How can one small protein cover a surface that is both oily and charged? The site on this winged helix-turn-helix domain-containing protein from Streptomyces mixes nonpolar helix faces with arginines and aspartates. Burying the nonpolar parts releases water, but burying a charge is costly unless the binder supplies a partner.

Target sequence: MRSDGLMRLLGRTRASVLTQVARHRTQTTSDVANATGITLPSASYQLGVLRDGGLVASRRAGQYVQHSLTALGHRLLDADTGDAIGFRRDTEALV

Starting nanobody: EVQLVESGGGQVETGGSLRLSCQASGSDFDDYTMAWFRQRPGKEREFVATIYWVSQSKTYGSSVKGRFTISRDNAKSTVYLQMNSLKPEDTAVYYCYAKSVFEDSWGQGTQVTVSS

This is the structural model for those sequences.
């Protein structure tokens, strides 16, 4: 039995990038790349996909771009871990 | 992989209070939604409380709402359960549970006994 739906939907790399953006109020692409252990081009690509999906917002601040979680991104991450807890409750009740 | 150790269990009189702690190690605690479950004698394990990792919002089982408070201290990698107005029906083994996008983990449990 598995409670890893968001990781399976996004893939491990994209889920890691999304999780990293959620840890801090704002982060640059370089911050994300360093923290997740991927290349800068890969981080840029992953953040672009997440932005297109409405989970990450990006803002130019002078010569660099800062990334943050949208309201949808906040809700998705909490819902994913909360659904796993709710699923655990139901499963434990049946056993 | 995250490892969880509960403490603070023990025996207390009806109407008393107790605070449980769960110390996390081995992973980034901030990424985990934390929960407490309990197993009463002869019963199935049941939900007690959750604190979410992104919003920090909290939810409670109906039987404990208003009496129990979940909280967390990310600097100490610790989640707490403050239990007030304890009743004999709160007697159970209390388990800490951690869930991230990637993994979950259970603690070993700590016994709480509420005497009449």
């Amino acid at each position: 039995m598995r409670s890893d739906g968001l990781m399976r939907l996004l893939g491990r790399t994209r889920a890691s990038v999304l999780t990293q953006v959620a840890r801090h109020r704002t982060q640059t692409t370089s911050d994300v790349a360093n923290a997740t252990g991927i290349t800068l081009p890969s981080a840029s690509y992953q953040l672009g996909v997440l932005r297109d999906g409405g989970l990450v917002a990006s803002r130019r601040a002078g010569q660099y771009v800062q990334h943050s979680l949208t309201a949808l991104g906040h809700r998705l991450l909490d819902a994913d871990t909360g659904d796993a807890i709710g699923f655990r409750r139901d499963t434990e009740a049946l056993v | 992989e995250v490892q969880l150790v509960e403490s603070g269990g023990g025996q207390v009189e009806t109407g008393g209070s107790l605070r449980l702690s769960c110390q996390a190690s081995g992973s980034d605690f901030d990424d985990y939604t934390m929960a407490w479950f309990r197993q009463r004698p002869g019963k199935e394990r049941e939900f007690v409380a959750t604190i979410y990792w992104v919003s920090q919002s909290k939810t409670y089982g109906s039987s404990v709402k208003g009496r129990f408070t979940i909280s967390r201290d990310n600097a100490k990698s610790t989640v707490y359960l403050q239990m007030n107005s304890l009743k004999p029906e709160d007697t159970a083994v209390y388990y800490c549970y951690a869930k991230s996008v990637f993994e979950d983990s259970w603690g070993q449990g700590t016994q709480v006994t509420v005497s009449s």

All structures and changes in binding here come from computation, not experiment. Residues are numbered sequentially along each chain, without an antibody numbering scheme. The nanobody meets the target through its binding loops (CDR1, CDR2 and CDR3) and part of its framework. Each mutant is made from, and compared with, the working design: the best so far, initially the starting nanobody.

What does the replacement S55D do in CDR2?

Prediction: The mutant is expected to be a much weaker binder. Binder S55 hydrogen bonds to target D78 through both backbone and side chain. Aspartate would put one negative charge beside another, which may explain why the mutant cannot be placed reliably on the target. S55 stays.

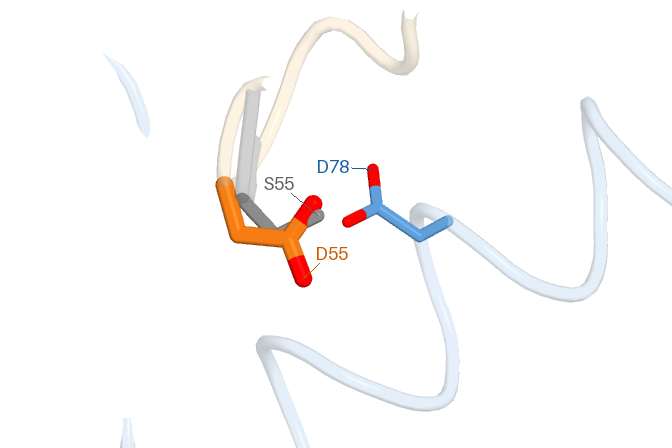
S55D is laid onto the earlier design's pose beside target D78, with the old side chain gray, the new one orange and the target blue. Here and below, any dashes link polar atoms that lie close in one sampled model; some don't hold up in repeat predictions, and the text doesn't count them.

What follows from S55A in CDR2 together with V101Y and F102L in CDR3?

Prediction: There is a large predicted loss, and no dependable binding geometry. In the working design, binder V101 rests against target L6 and M7, while binder F102 lies against target M7, R12, A15 and S16. The mutant reshapes this patch and removes the hydroxyl at position 55, so no single replacement can be blamed.

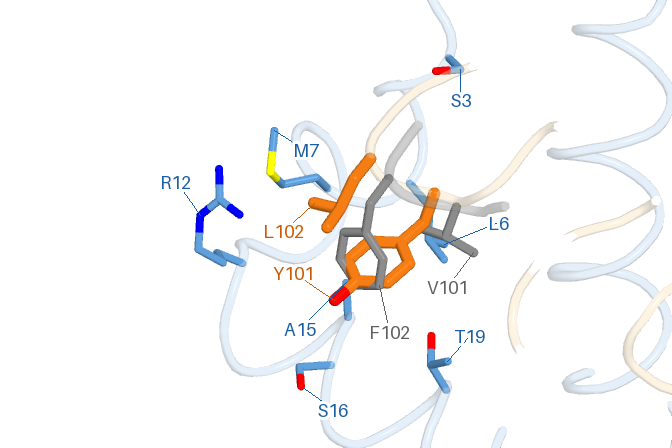
V101Y and F102L are shown with target S3, L6, M7, R12, A15, S16 and T19.

How does a mutant with Y52M, S55Q and F102N fare?

Prediction: Predicted affinity decreases sharply. The binder gives up the Y52 ring that covers target D78 and G82, lengthens the side chain at 55, and trades nonpolar F102 for a small amide. Any of these could matter, and the modelled complex is too uncertain to separate them.

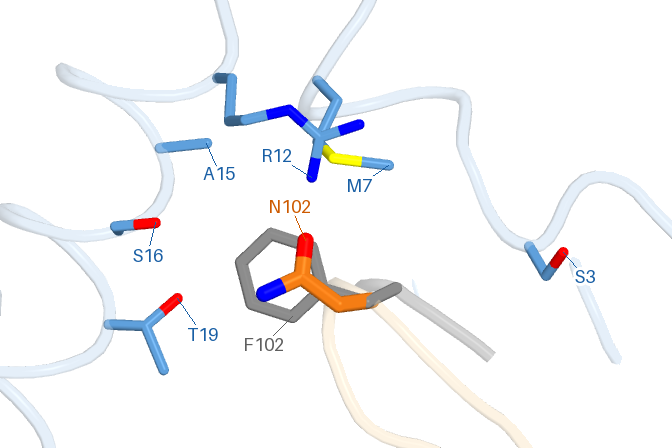
F102N is shown with target S3, M7, R12, A15, S16 and T19.

What happens with Y52K alone, in CDR2?

Prediction: This mutant is expected to be a weaker binder. Lysine still touches target D78 but loses target G82, and it forms no salt bridge despite its charge. A flexible chain probably covers this surface less well than a ring. Elsewhere, binder K99 gains a salt bridge to target D80, while binder D104 and W106 both let go of target R88.

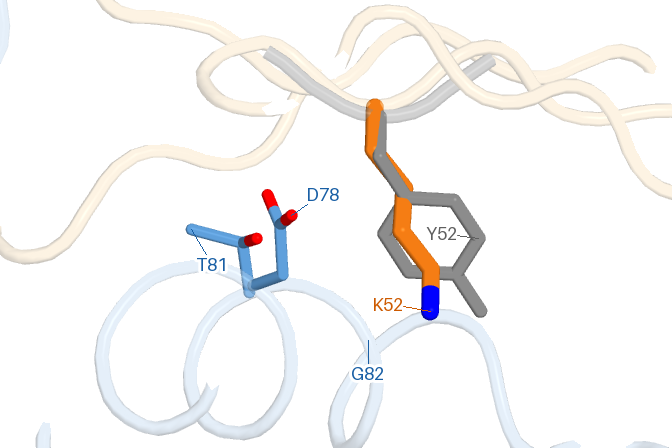
Y52K appears beside target D78, T81 and G82.

Does D30S in CDR1 change anything?

Prediction: Predicted affinity is essentially unchanged. Neither aspartate nor serine makes a lasting contact with the target here, so there seems little to gain or lose. The working design keeps D30.

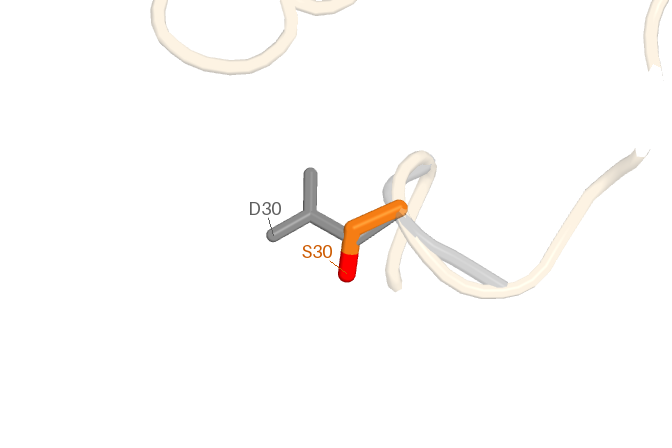
D30S is shown with no target residue close enough to draw.

What does F102L do by itself?

Prediction: It brings a large predicted loss. Leucine is still hydrophobic, yet the mutant finds no convincing position on the target. The patch formed by target M7, R12, A15 and S16 apparently needs the size or flatness of phenylalanine, which also fits the earlier mutants that replace F102.

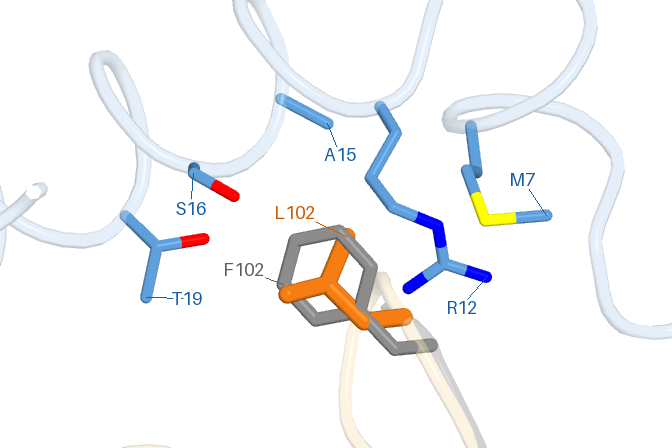
F102L appears among target M7, R12, A15, S16 and T19.

What is the effect of T33F in CDR1?

Prediction: A much weaker binder is expected. Binder T33 hydrogen bonds to target T81 and fits against both T81 and I85. Phenylalanine cannot make that bond and may be too bulky for the space, although the mutant's structure is too uncertain to show which matters.

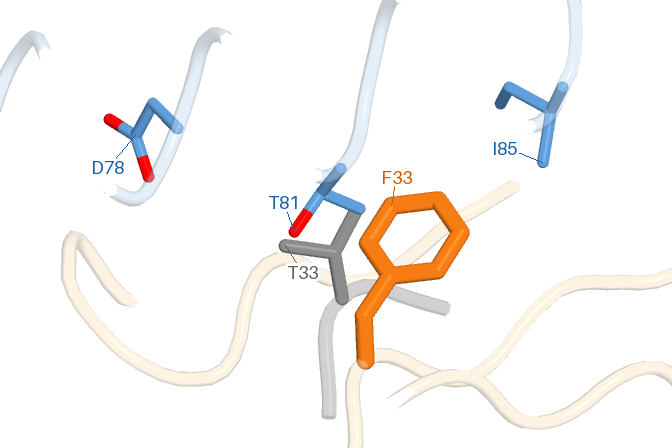
T33F is shown with target D78, T81 and I85.

What if S55G is combined with Y97F and D104S in CDR3?

Prediction: Predicted affinity decreases greatly, and no trustworthy complex emerges. Binder S55 loses the hydroxyl that meets target D78. Binder Y97, which lies against target I85 and R88, also loses a hydroxyl, and binder D104 loses the charge that pairs with R88. Their separate costs cannot be read from this mutant.

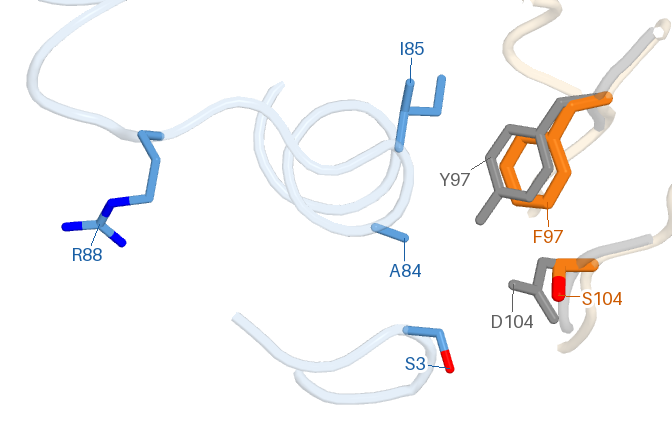
Y97F and D104S are shown with target S3, A84, I85 and R88.

How does the nanobody respond to D28G in CDR1?

Prediction: Predicted affinity stays about level. Binder D28 forms a salt bridge with target R23, and glycine keeps no regular contact. The bridge may be dispensable because binder D31 also pairs with that arginine. The replacement is not carried forward.

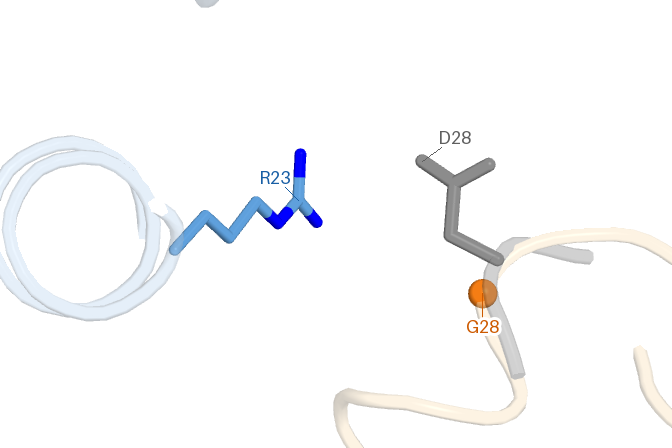
D28G appears beside target R23.

What comes of D31G, Y52R and S55T together?

Prediction: The result is a predicted loss. Binder G31 only grazes target R23, whose salt bridge passes to binder D30. Binder R52 pairs with target D83 but leaves G82, and binder T55 keeps a side-chain hydrogen bond to target D78 but not the backbone one. Binder T33 and W106 also lose packing. New contacts, including a salt bridge from binder K99 to target D80, evidently do not compensate.

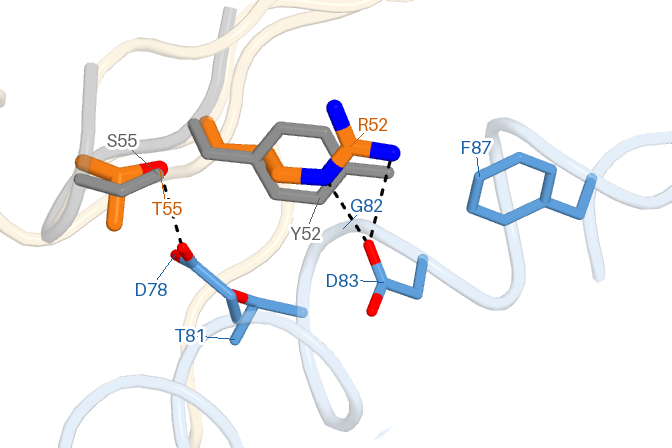
Y52R and S55T are shown with target D78, T81, G82, D83 and F87.

What does S55G do on its own?

Prediction: The mutant is expected to be a far weaker binder, with no well-defined placement. Glycine removes the hydroxyl that bonds to target D78 and may loosen the loop. Among the replacements at 55 so far, only threonine appears in a defined complex, which suggests that the hydroxyl matters.

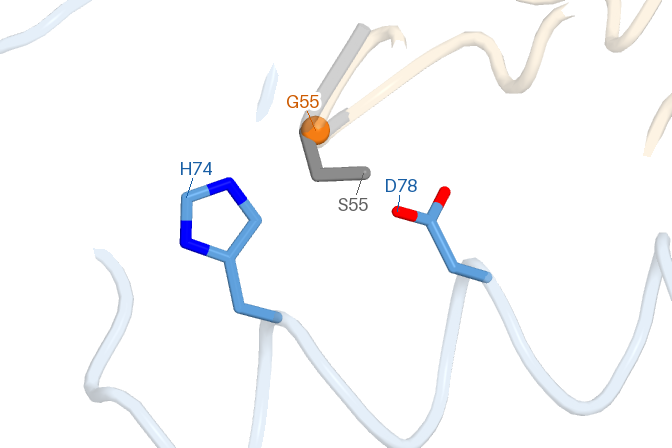
S55G appears with target H74 and D78.

What happens when D31R reverses a charge in CDR1?

Prediction: Predicted affinity increases. Binder R31 makes no persistent target contact, and binder D30 takes over the salt bridge to target R23. Binder K99 also loses its hold on target S3. The neighboring acid may explain why the reversal is tolerated, but the contacts do not explain the gain. D31R enters the working design.

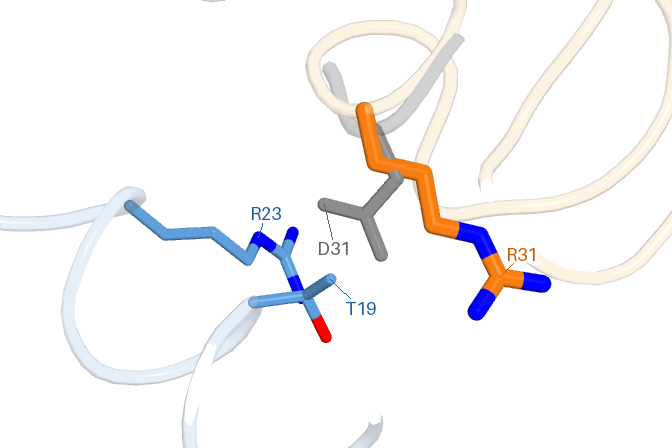
D31R is shown with target T19 and R23.

With R31 in place, what do D30S, V54L and D104S do?

Prediction: They produce a large predicted loss. The serines give up salt bridges to target R23 and R88, and binder W106 also leaves R88. In CDR2, binder L54 reaches target A22 but loses valine's packing and backbone hydrogen bond with target D78. The cost may be spread across these separate sites.

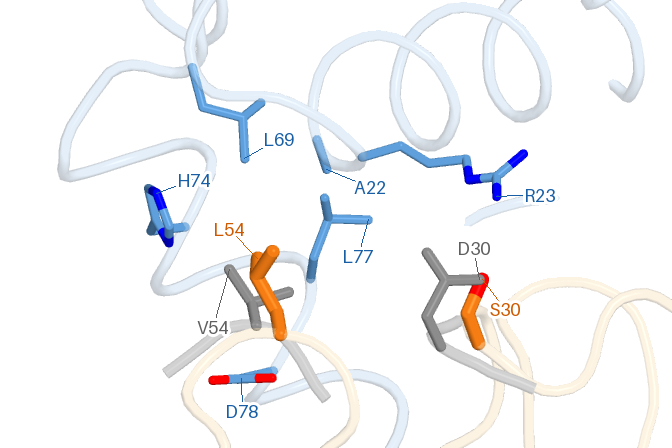
V54L and D30S are shown with target A22, R23, L69, H74, L77 and D78.

How do D30E, V54Y and F102D fare together?

Prediction: A much weaker binder is expected, and its orientation on the target is unresolved. Glutamate preserves the charge at 30, but tyrosine adds bulk where binder V54 fits against target H74, L77 and D78. Aspartate replaces the F102 ring with a charge, a plausible cause given F102L, though it is not isolated here.

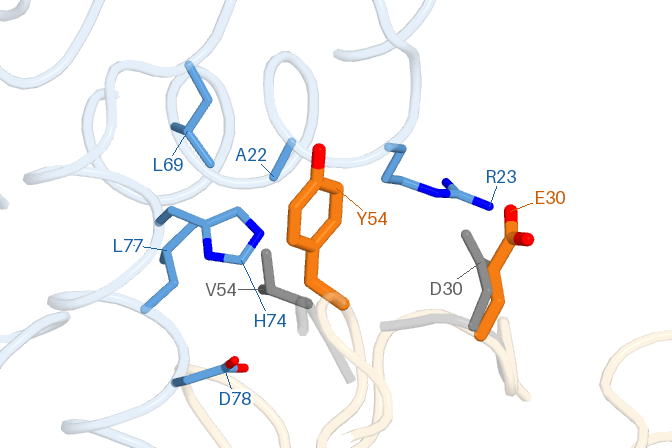
V54Y and D30E are laid onto the earlier design's pose near target A22, R23, L69, H74, L77 and D78.

What is the effect of V54L alone?

Prediction: Predicted affinity decreases. Leucine keeps contact with target H74 and L77, adds A22 and retains the backbone bond to D78, but it no longer packs against D78. The longer side chain may fit awkwardly in this version of the loop, next to the binder's bulky W53.

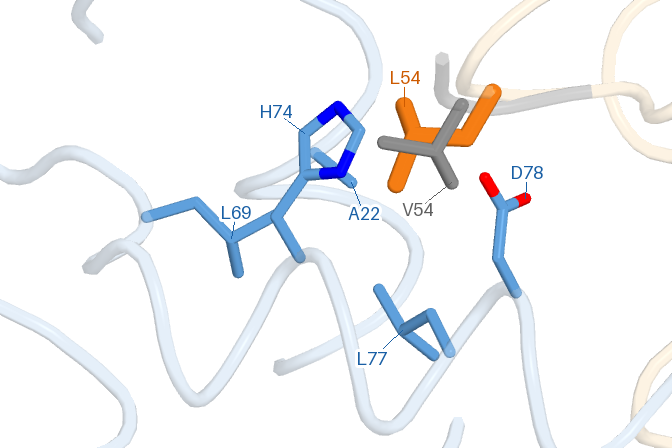
V54L appears among target A22, L69, H74, L77 and D78.

What follows from D28Y, V54I and S55N?

Prediction: The predicted loss is large, and the mutant has no credible bound arrangement. Tyrosine removes an acid that pairs with target R23, isoleucine enlarges position 54, and asparagine replaces the hydroxyl facing target D78. The last fits the sensitivity of binder S55, but the others may contribute.

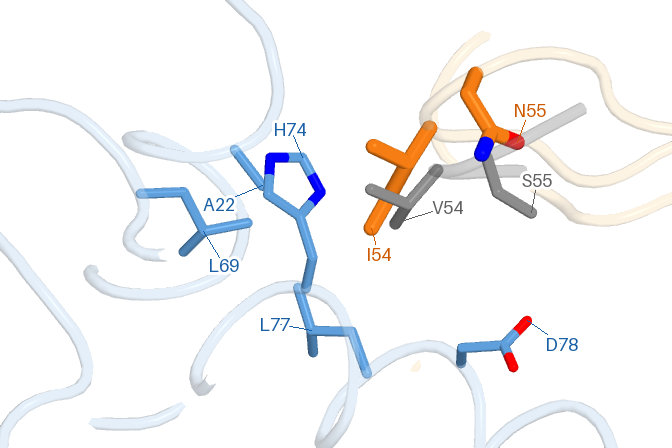
V54I and S55N are shown with target A22, L69, H74, L77 and D78.

What does the combination of D30S, W53M and D104S do?

Prediction: The mutant is expected to be a weaker binder. Binder W53, in CDR2, spans target T19, A22 and L77, whereas methionine lies against target T81. The serines again forfeit salt bridges to target R23 and R88. Binder K99 regains target S3, apparently without making up the difference.

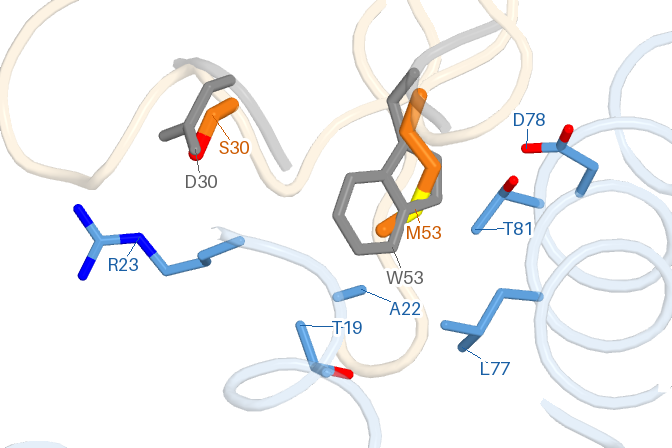
W53M and D30S are shown with target T19, A22, R23, L77, D78 and T81.

What does the combination of D30S, W53M and V54L do?

Prediction: It gives a predicted gain. Binder M53 touches target T81 and adds a backbone hydrogen bond to target D78. Binder L54 keeps its own backbone bond to D78 while contacting target A22, H74, L77 and D78, and binder Y52 gains a hydrogen bond to target D83. Binder S30 leaves target R23, and packing shifts around binder T33, F47 and K99.

Since V54L alone is a predicted loss, the slimmer methionine may let leucine and the loop settle together, although a contribution from D30S cannot be excluded. All three replacements join the working design.

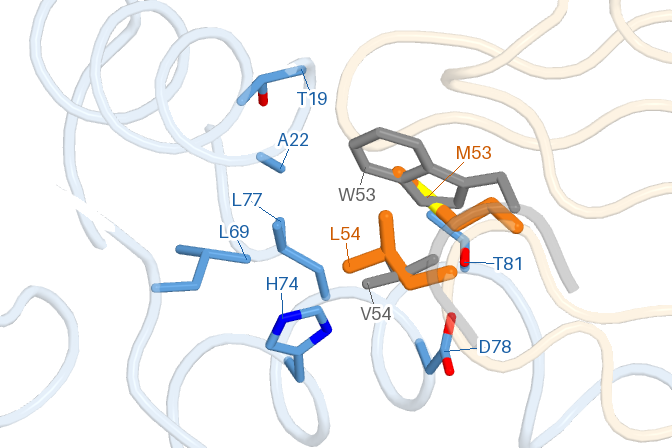
V54L and W53M are shown with target T19, A22, L69, H74, L77, D78 and T81.

What happens if R31D now restores the original residue in CDR1?

Prediction: The mutant is expected to be a stronger binder. In the working design, binder R31 touches target T19. Aspartate keeps that contact and adds a salt bridge to target R23, while binder M53 gains contact with target L77. The preference at 31 has reversed, perhaps because binder D30 is no longer there to pair with R23. R31D is kept.

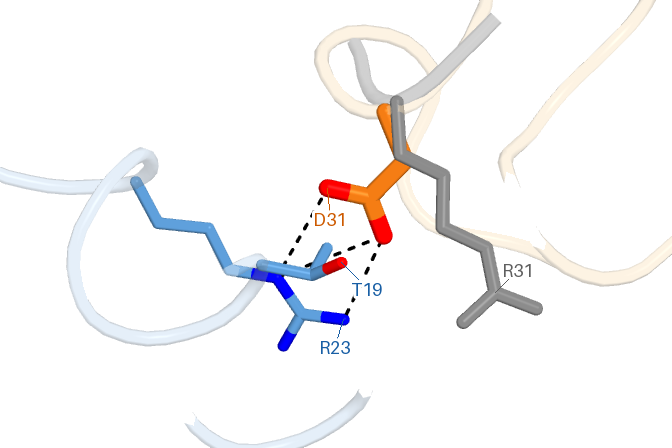
R31D is shown with target T19 and R23.

This mutant is the best design overall. It differs from the start by D30S, W53M and V54L, and its predicted affinity is much higher.

Final sequence: EVQLVESGGGQVETGGSLRLSCQASGSDFSDYTMAWFRQRPGKEREFVATIYMLSQSKTYGSSVKGRFTISRDNAKSTVYLQMNSLKPEDTAVYYCYAKSVFEDSWGQGTQVTVSS

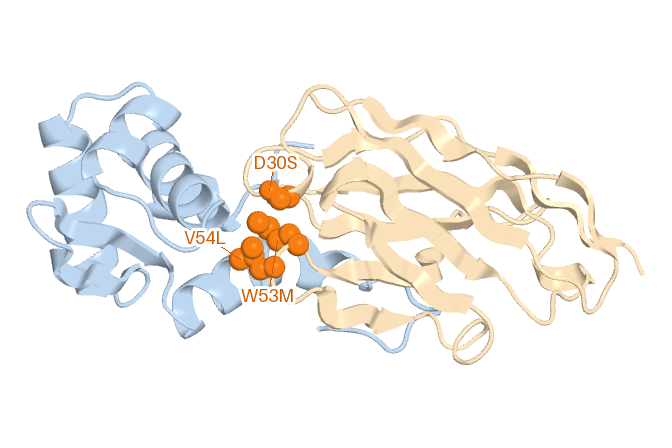
The whole final complex has the target in pale blue, the binder in pale orange and the side chains that differ from the start as orange spheres.

For this target, the predictions favor a CDR2 loop fitted around target D78, with backbone hydrogen bonds from binder positions 53 to 55 and a small hydroxyl side chain, serine, at 55. They favor tyrosine at 52, and methionine at 53 together with leucine at 54, covering target A22, H74, L77 and T81. Elsewhere they favor the binder's small, polar T33 against target T81 and its aromatic F102 against target M7, R12, A15 and S16. Acids in CDR1 suit target R23, though the best position for them depends on the rest of the design. Binder framework residues A35, F37 and F47 cover target I85, but no mutant tests them.

The predictions argue against an acid or glycine at binder position 55, a bulky ring at 33, lysine at 52, loss of the ring at 102, and leucine at 54 without its accompanying replacements. Every mutant containing D104S is also a predicted loss, so keeping that acid is prudent, although it is never tested alone and its salt bridge is absent from the final modelled interface.